# Side-chain replacements in a minibinder for a RelE/ParE toxin

The target is a type II toxin-antitoxin system RelE/ParE family toxin from Sulfobacillus.

Target sequence: MSRIRFARRALQDLWDYDRWRGHPNQGWDPVAFLLRQTISVYLERFPTYDELPFRALTIWDEPHGRLLDIELKRVLIAFRGKRFRVYVGPGVDPAELLVWRIRHPRQRPIEE

Starting minibinder: MTDEEKVRFAARQLRRYKRIMKDFIERSEDEAKRNLAENLVDEVDFARDFYRKRAAGDPAAQRAFERAARWIERRMRRVIA

The two are predicted to dock like this:
Amino acid sequence: MSRIRFARRALQDLWDYDRWRGHPNQGWDPVAFLLRQTISVYLERFPTYDELPFRALTIWDEPHGRLLDIELKRVLIAFRGKRFRVYVGPGVDPAELLVWRIRHPRQRPIEE
Amino acid sequence: MTDEEKVRFAARQLRRYKRIMKDFIERSEDEAKRNLAENLVDEVDFARDFYRKRAAGDPAAQRAFERAARWIERRMRRVIA
């Protein structure tokens, strides 16, 4: 079992999705919280980054208009009938996974 | 109990769960269970941030916060058993 950490941008992605889908008038559930939990439960079963069964991809840094220096694994995670693209990198130690970005299937891909 | 009192109670319970899990992390010899407990500590922190941003003044968000607290409690009990 691994530790799952979320980068600030990934937390912002969760909150952005929550504002879009989790409107209080529709929602008995906070979708940011539930999506985060779904991602964590899926990823924590993999002891290390290398054991994630996904190909590492070069990722475009949209805010800076450039490719990142590191590669991330794009993990496809089902949530409420959608396949979210979850971009995962290694943490500071082998038992830690860092979630960099969380993209809805309708958002533009950020991998090269 | 009012909705605001229910939210305050859930927040107090989450602080208690965080303390229990931190104590467990320090004493457990099971690395897998320590890692799961650390994930739940982070979940408590995220749920509390949700309270500040979403639950105040919104009964539906307050009820969702209470469900999140109960969900965390159930997972904690399985991890530290």

All structures and binding effects described here are computed predictions, not laboratory measurements.

## Y17A

Q: Binder Tyr17, in helix 1, has no consistent contact with the target. What happens when it shrinks to alanine?

A: Predicted affinity rises over the starting design, and this mutant becomes the reference for comparison. Ala17 makes no lasting target contact either, and binder Arg54 loses its salt bridge to target Asp18. The contacts do not explain the gain.

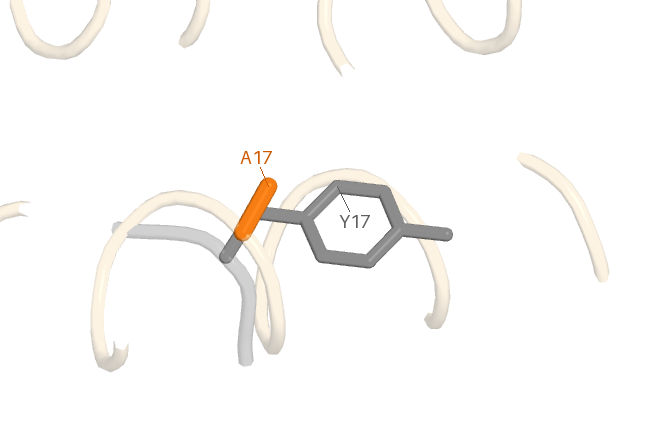
Y17A, with the old side chain gray and the new one orange; target residues, blue in other close-ups, are too distant to draw. Dashes in these pictures mark polar contacts in a single prediction; the text goes by what most predictions agree on, which may be fewer bonds.

## A68G

Q: In helix 3, binder Ala68 rests against target Phe33. What does removing its methyl group do?

A: The replacement is computed to be favorable, making Y17A+A68G the reference. The Gly68 backbone hydrogen-bonds to target Gln37, while binder Arg54 regains its salt bridge and reaches target Pro30. Glycine usually destabilizes a helix, but here it may allow a closer approach.

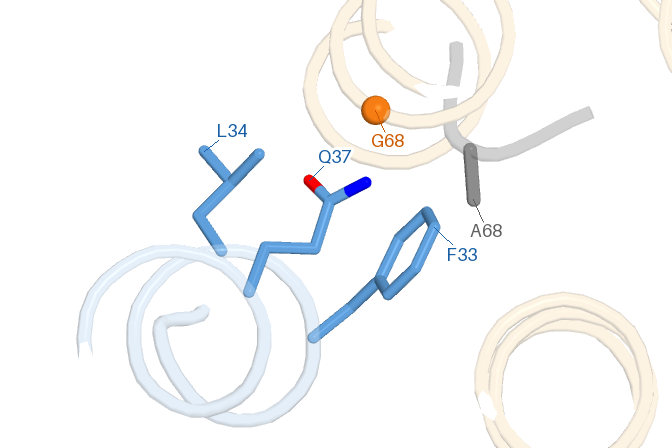
A68G beside target Phe33, Leu34 and Gln37.

## N39W

Q: Binder Asn39, in helix 2, hydrogen-bonds to target Glu44 and the backbone of Ser2 and Ile4, and lies against Arg3 and Ile4. How does tryptophan compare?

A: Predicted affinity falls sharply. The mutant cannot be placed reliably on the target, so its contacts are unknown. A bulky indole probably cannot reproduce the small amide's hydrogen bonds.

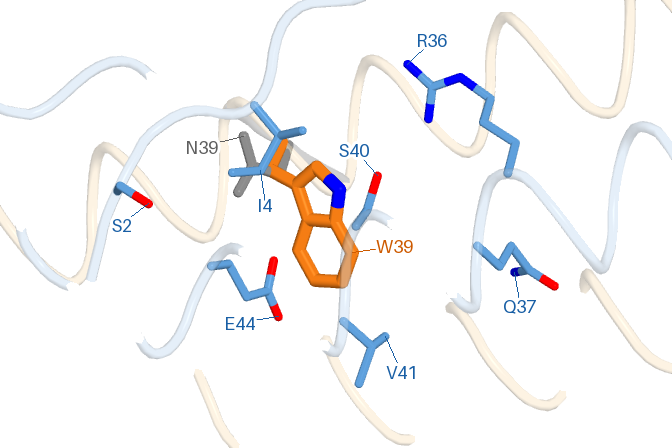
N39W overlaid on the reference pose, near target Ser2, Ile4 and Glu44.

## A61L

Q: Binder Ala61, in helix 3, touches Pro30 in a target loop. What if it becomes leucine?

A: This is computed to be strongly unfavorable. Leu61 meets target Trp28 instead, and binder Arg54 also loses contact with Pro30. The longer side chain may disturb how the loop sits against the binder.

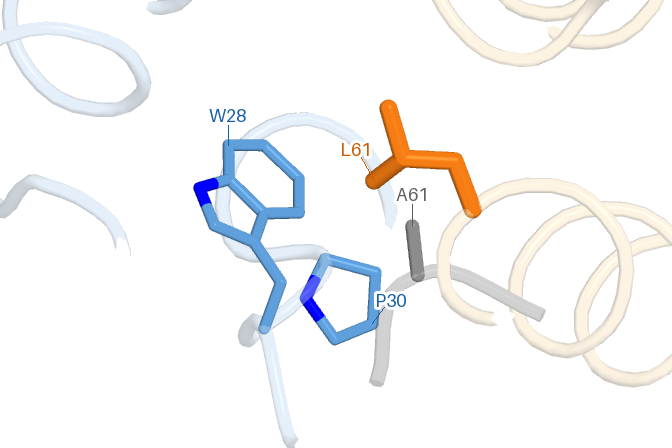
A61L with target Trp28 and Pro30.

## L36I

Q: From helix 2, binder Leu36 contacts target Met1 and Glu44. How does its isomer isoleucine fare?

A: Predicted affinity falls steeply. Ile36 keeps only Met1, while binder Trp71 and Arg75 lose target Thr38 and Val41, respectively. Branching closer to the backbone seems to spoil the fit against the target helix.

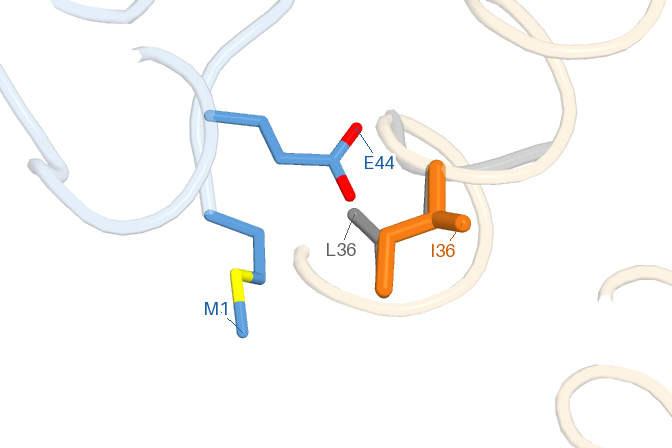
L36I next to target Met1 and Glu44.

## N39S

Q: What happens when serine takes over from binder Asn39, the hydrogen-bond partner of target Ser2, Ile4 and Glu44?

A: The mutant is computed to be highly unfavorable. Ser39 retains just the bond to the Ile4 backbone. Together with the tryptophan result, this suggests that the site needs both asparagine's length and its ability to donate and accept hydrogen bonds.

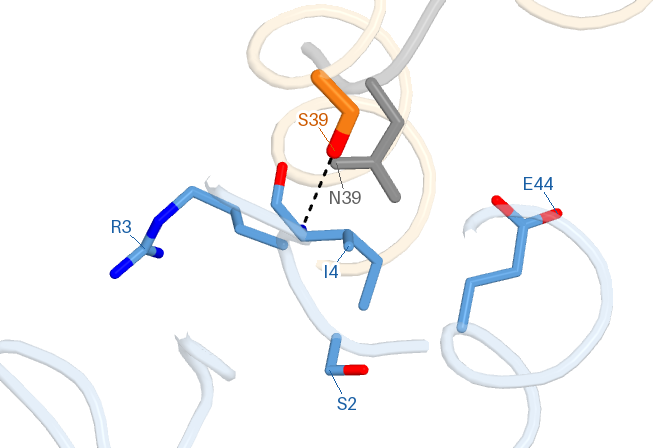
N39S among target Ser2, Arg3, Ile4 and Glu44.

## A61Y

Q: Binder Ala61 sits against target Pro30. What does an aromatic tyrosine do there?

A: Predicted affinity falls far below the reference. Tyr61 still touches Pro30, but binder Arg54 loses both that proline and its salt bridge to target Asp18. Like leucine, tyrosine probably takes up room that neighboring contacts need.

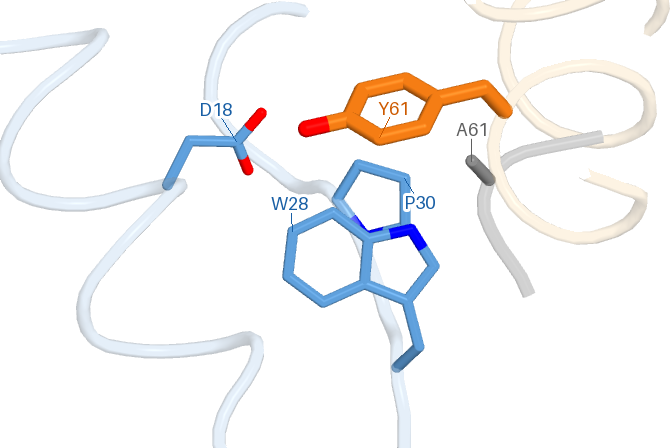
A61Y near target Asp18, Trp28 and Pro30.

## D42W

Q: Binder Asp42, in helix 2, only grazes target Ile4, Arg5 and Arg36. What comes of placing tryptophan here?

A: The replacement is computed to be unfavorable. Trp42 lies against target Arg5, Phe6 and Arg36, but binder Asn39 loses its packing with target Ile4, and the salt bridge from binder Arg54 breaks. The new contacts apparently fail to repay those they displace.

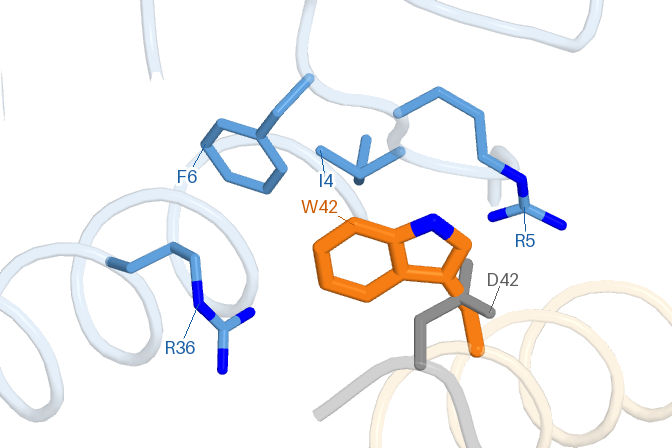
D42W alongside target Ile4, Arg5, Phe6 and Arg36.

## N35R

Q: In helix 2, binder Asn35 hydrogen-bonds to target Arg3 and the Met1 backbone, and touches Ser2. How does arginine behave in its place?

A: Predicted affinity falls. Arg35 keeps the backbone bond and reaches target Ala95, but no longer hydrogen-bonds to Arg3. That loss, and a positive charge beside the target's arginine, may account for the decline.

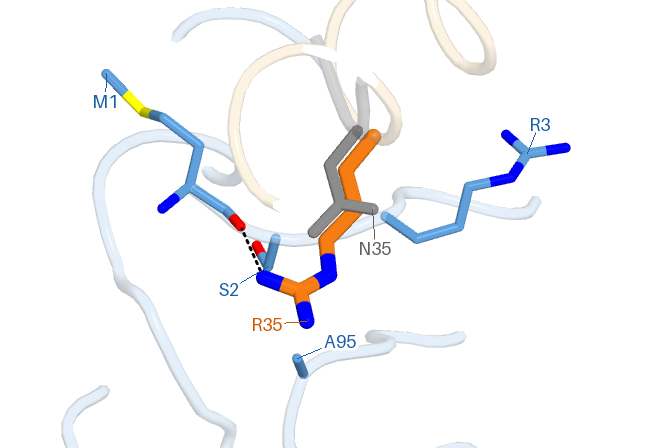
N35R with target Met1, Ser2, Arg3 and Ala95.

## A47L

Q: Binder Ala47, in helix 2, meets target Phe33. What if leucine faces that ring?

A: It is computed to be very unfavorable. Leu47 touches Phe33, but binder Phe50 no longer does, and binder Ala61 parts from target Pro30. A methyl group likely fills this space already, so extra bulk crowds its neighbors.

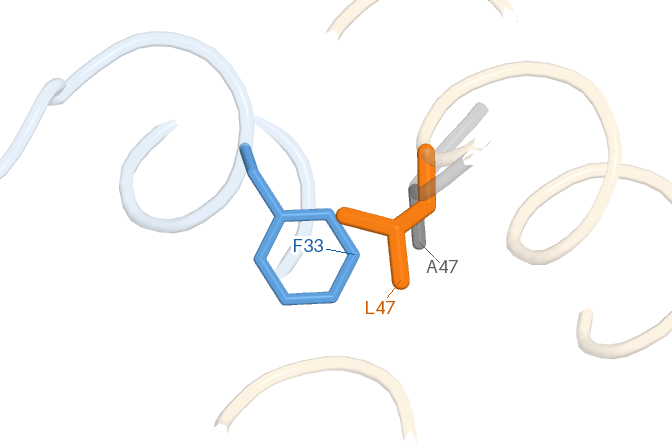
A47L facing target Phe33.

## F50V

Q: Binder Phe50, in helix 2, spans target Trp15, Pro30, Ala32 and Phe33. What changes with valine?

A: Predicted affinity falls a long way. Val50 keeps Trp15 and Phe33 and picks up target Trp28, but loses Pro30 and Ala32. A short, branched side chain probably cannot cover this hydrophobic patch as a broad ring does.

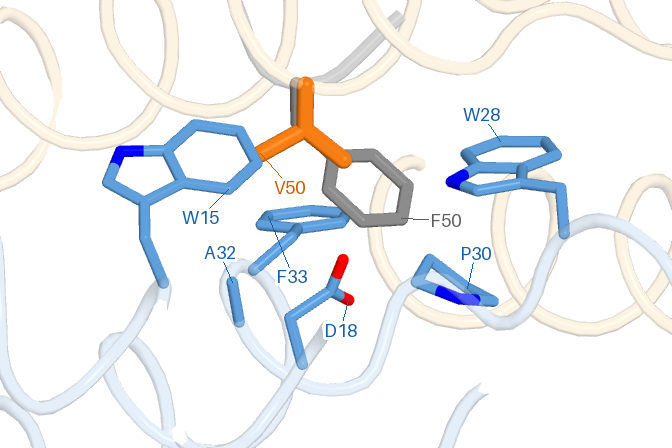
F50V amid target Trp15, Trp28, Pro30, Ala32 and Phe33.

## L36F

Q: Binder Leu36 lies against target Met1 and Glu44. How does phenylalanine compare?

A: This mutant is computed to be strongly unfavorable. Phe36 keeps both partners, yet binder Ala32 loses its contact with Met1. Since isoleucine is costly too, leucine's shape appears to matter beyond its hydrophobicity.

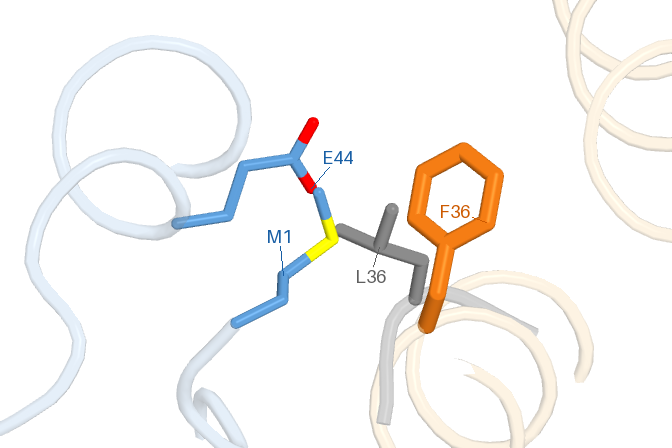
L36F beside target Met1 and Glu44.

## R67Q

Q: Binder Arg67, in helix 3, touches target Leu34 and sits near another positive charge, target Arg80. What does neutral glutamine do?

A: Predicted affinity is essentially unchanged, and the reference keeps arginine. Gln67 maintains the Leu34 contact without the charge pairing, and binder Glu43 gains a hydrogen bond to target Ser40. The repulsion may have cost little to begin with.

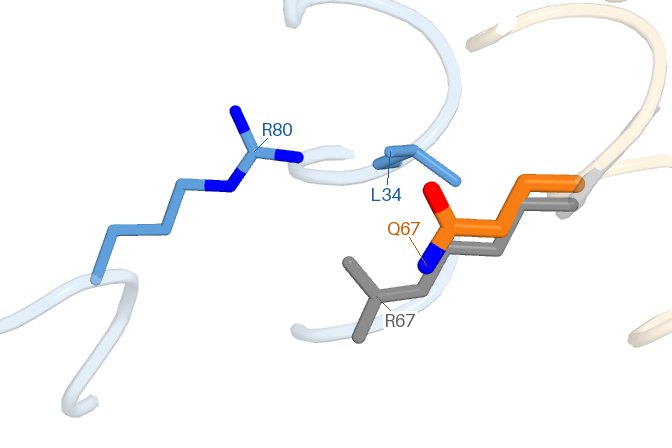
R67Q near target Leu34 and Arg80.

## A64M

Q: In the reference, binder Ala64 in helix 3 contacts target Leu34. What follows from a switch to methionine?

A: Predicted affinity falls. Met64 still meets Leu34, but binder Gly68 loses its hydrogen bond to target Gln37, and binder Trp71 leaves target Thr38. The longer side chain may prop helix 3 away from the target.

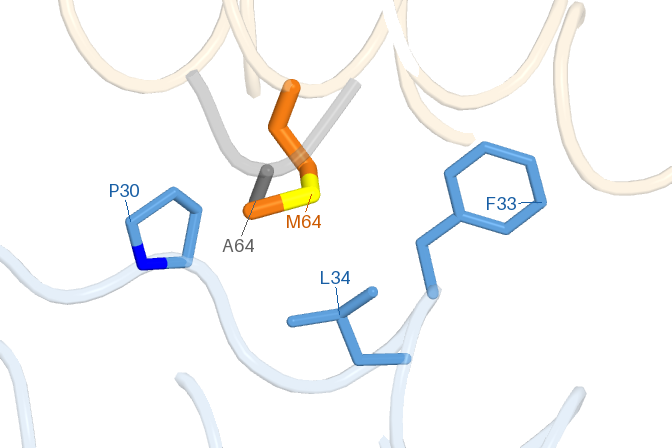
A64M with target Pro30, Phe33 and Leu34.

## R67L

Q: What if binder Arg67, against target Leu34 and close to Arg80, becomes hydrophobic leucine?

A: The replacement is computed to be roughly neutral and is not carried forward. Leu67 only brushes Leu34, and the bond from binder Glu43 to target Ser40 appears again. With three different chemistries performing alike, this position probably contributes little.

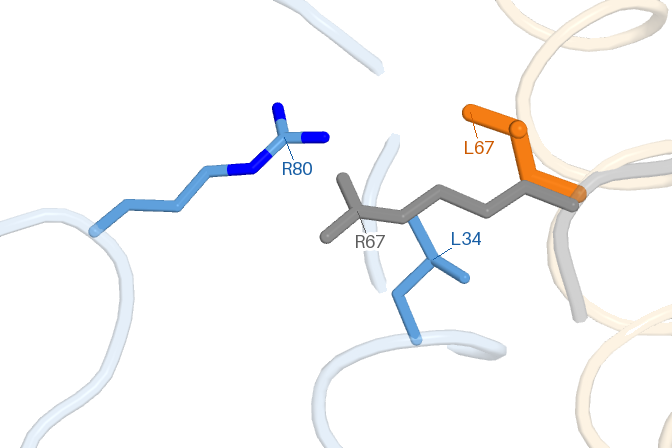
R67L alongside target Leu34 and Arg80.

## A32Q

Q: Binder Ala32, in helix 2, rests on target Met1. How does glutamine fare there?

A: Predicted affinity falls sharply. Gln32 hardly contacts Met1, and binder Asn35 loses its packing against target Ser2. A longer, polar side chain may unsettle the fit around the target's N-terminus.

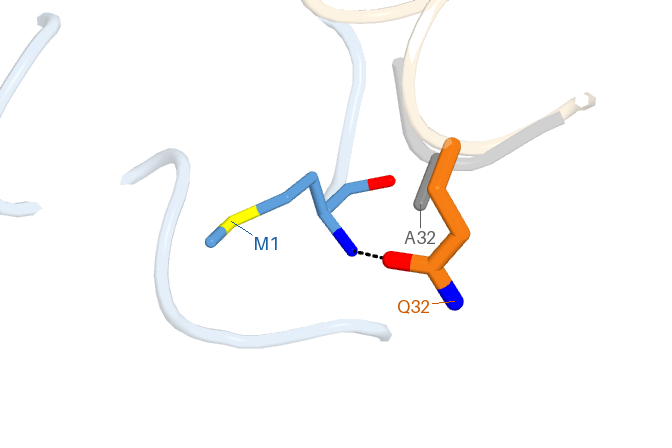
A32Q next to target Met1.

## Y17A+A68G and what this target wants

The best design overall is Y17A+A68G, with predicted affinity far above the start and a confidently modelled interface.

Final sequence: MTDEEKVRFAARQLRRAKRIMKDFIERSEDEAKRNLAENLVDEVDFARDFYRKRAAGDPAAQRAFERGARWIERRMRRVIA

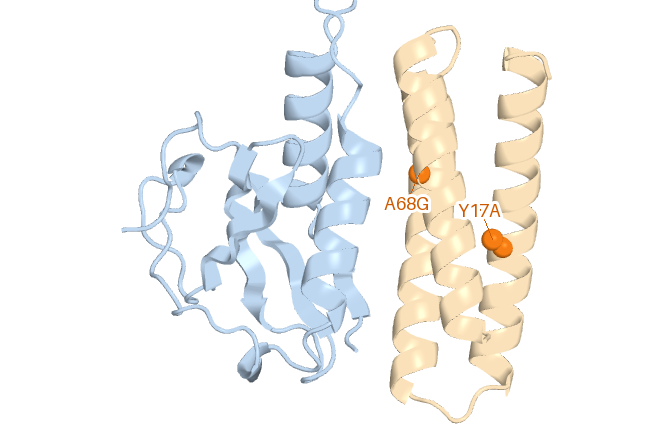
The final complex, with the target pale blue, the binder pale orange and the Y17A+A68G replacements as orange spheres.

The predictions favor a binder whose helix 2 offers two kinds of surface. Toward the target's N-terminus, binder Asn35 and Asn39 supply compact amides that bond to the backbone, Glu38 pairs with target Arg3, and binder Ala32 and Leu36 fit against target Met1. Farther along, binder Phe46 and Phe50 cover the hydrophobic patch around target Trp15 and Phe33. Binder Arg54 and Arg75 add salt bridges to target Asp18 and Glu44, while binder Trp71 lies along the target helix. The roles of Glu38, Phe46, Arg54, Trp71 and Arg75 rest on modelled contacts alone, as no mutant replaces them.

Where the proteins approach closely, the predictions favor small binder residues: glycine at 68 and alanine at 32, 47, 61 and 64. Alanine is also preferred to tyrosine at 17, for no evident reason, and position 67 is tolerant. The computed results argue against enlarging the small residues, placing tryptophan at 42, reshaping Leu36, shrinking Phe50 or replacing either interface asparagine.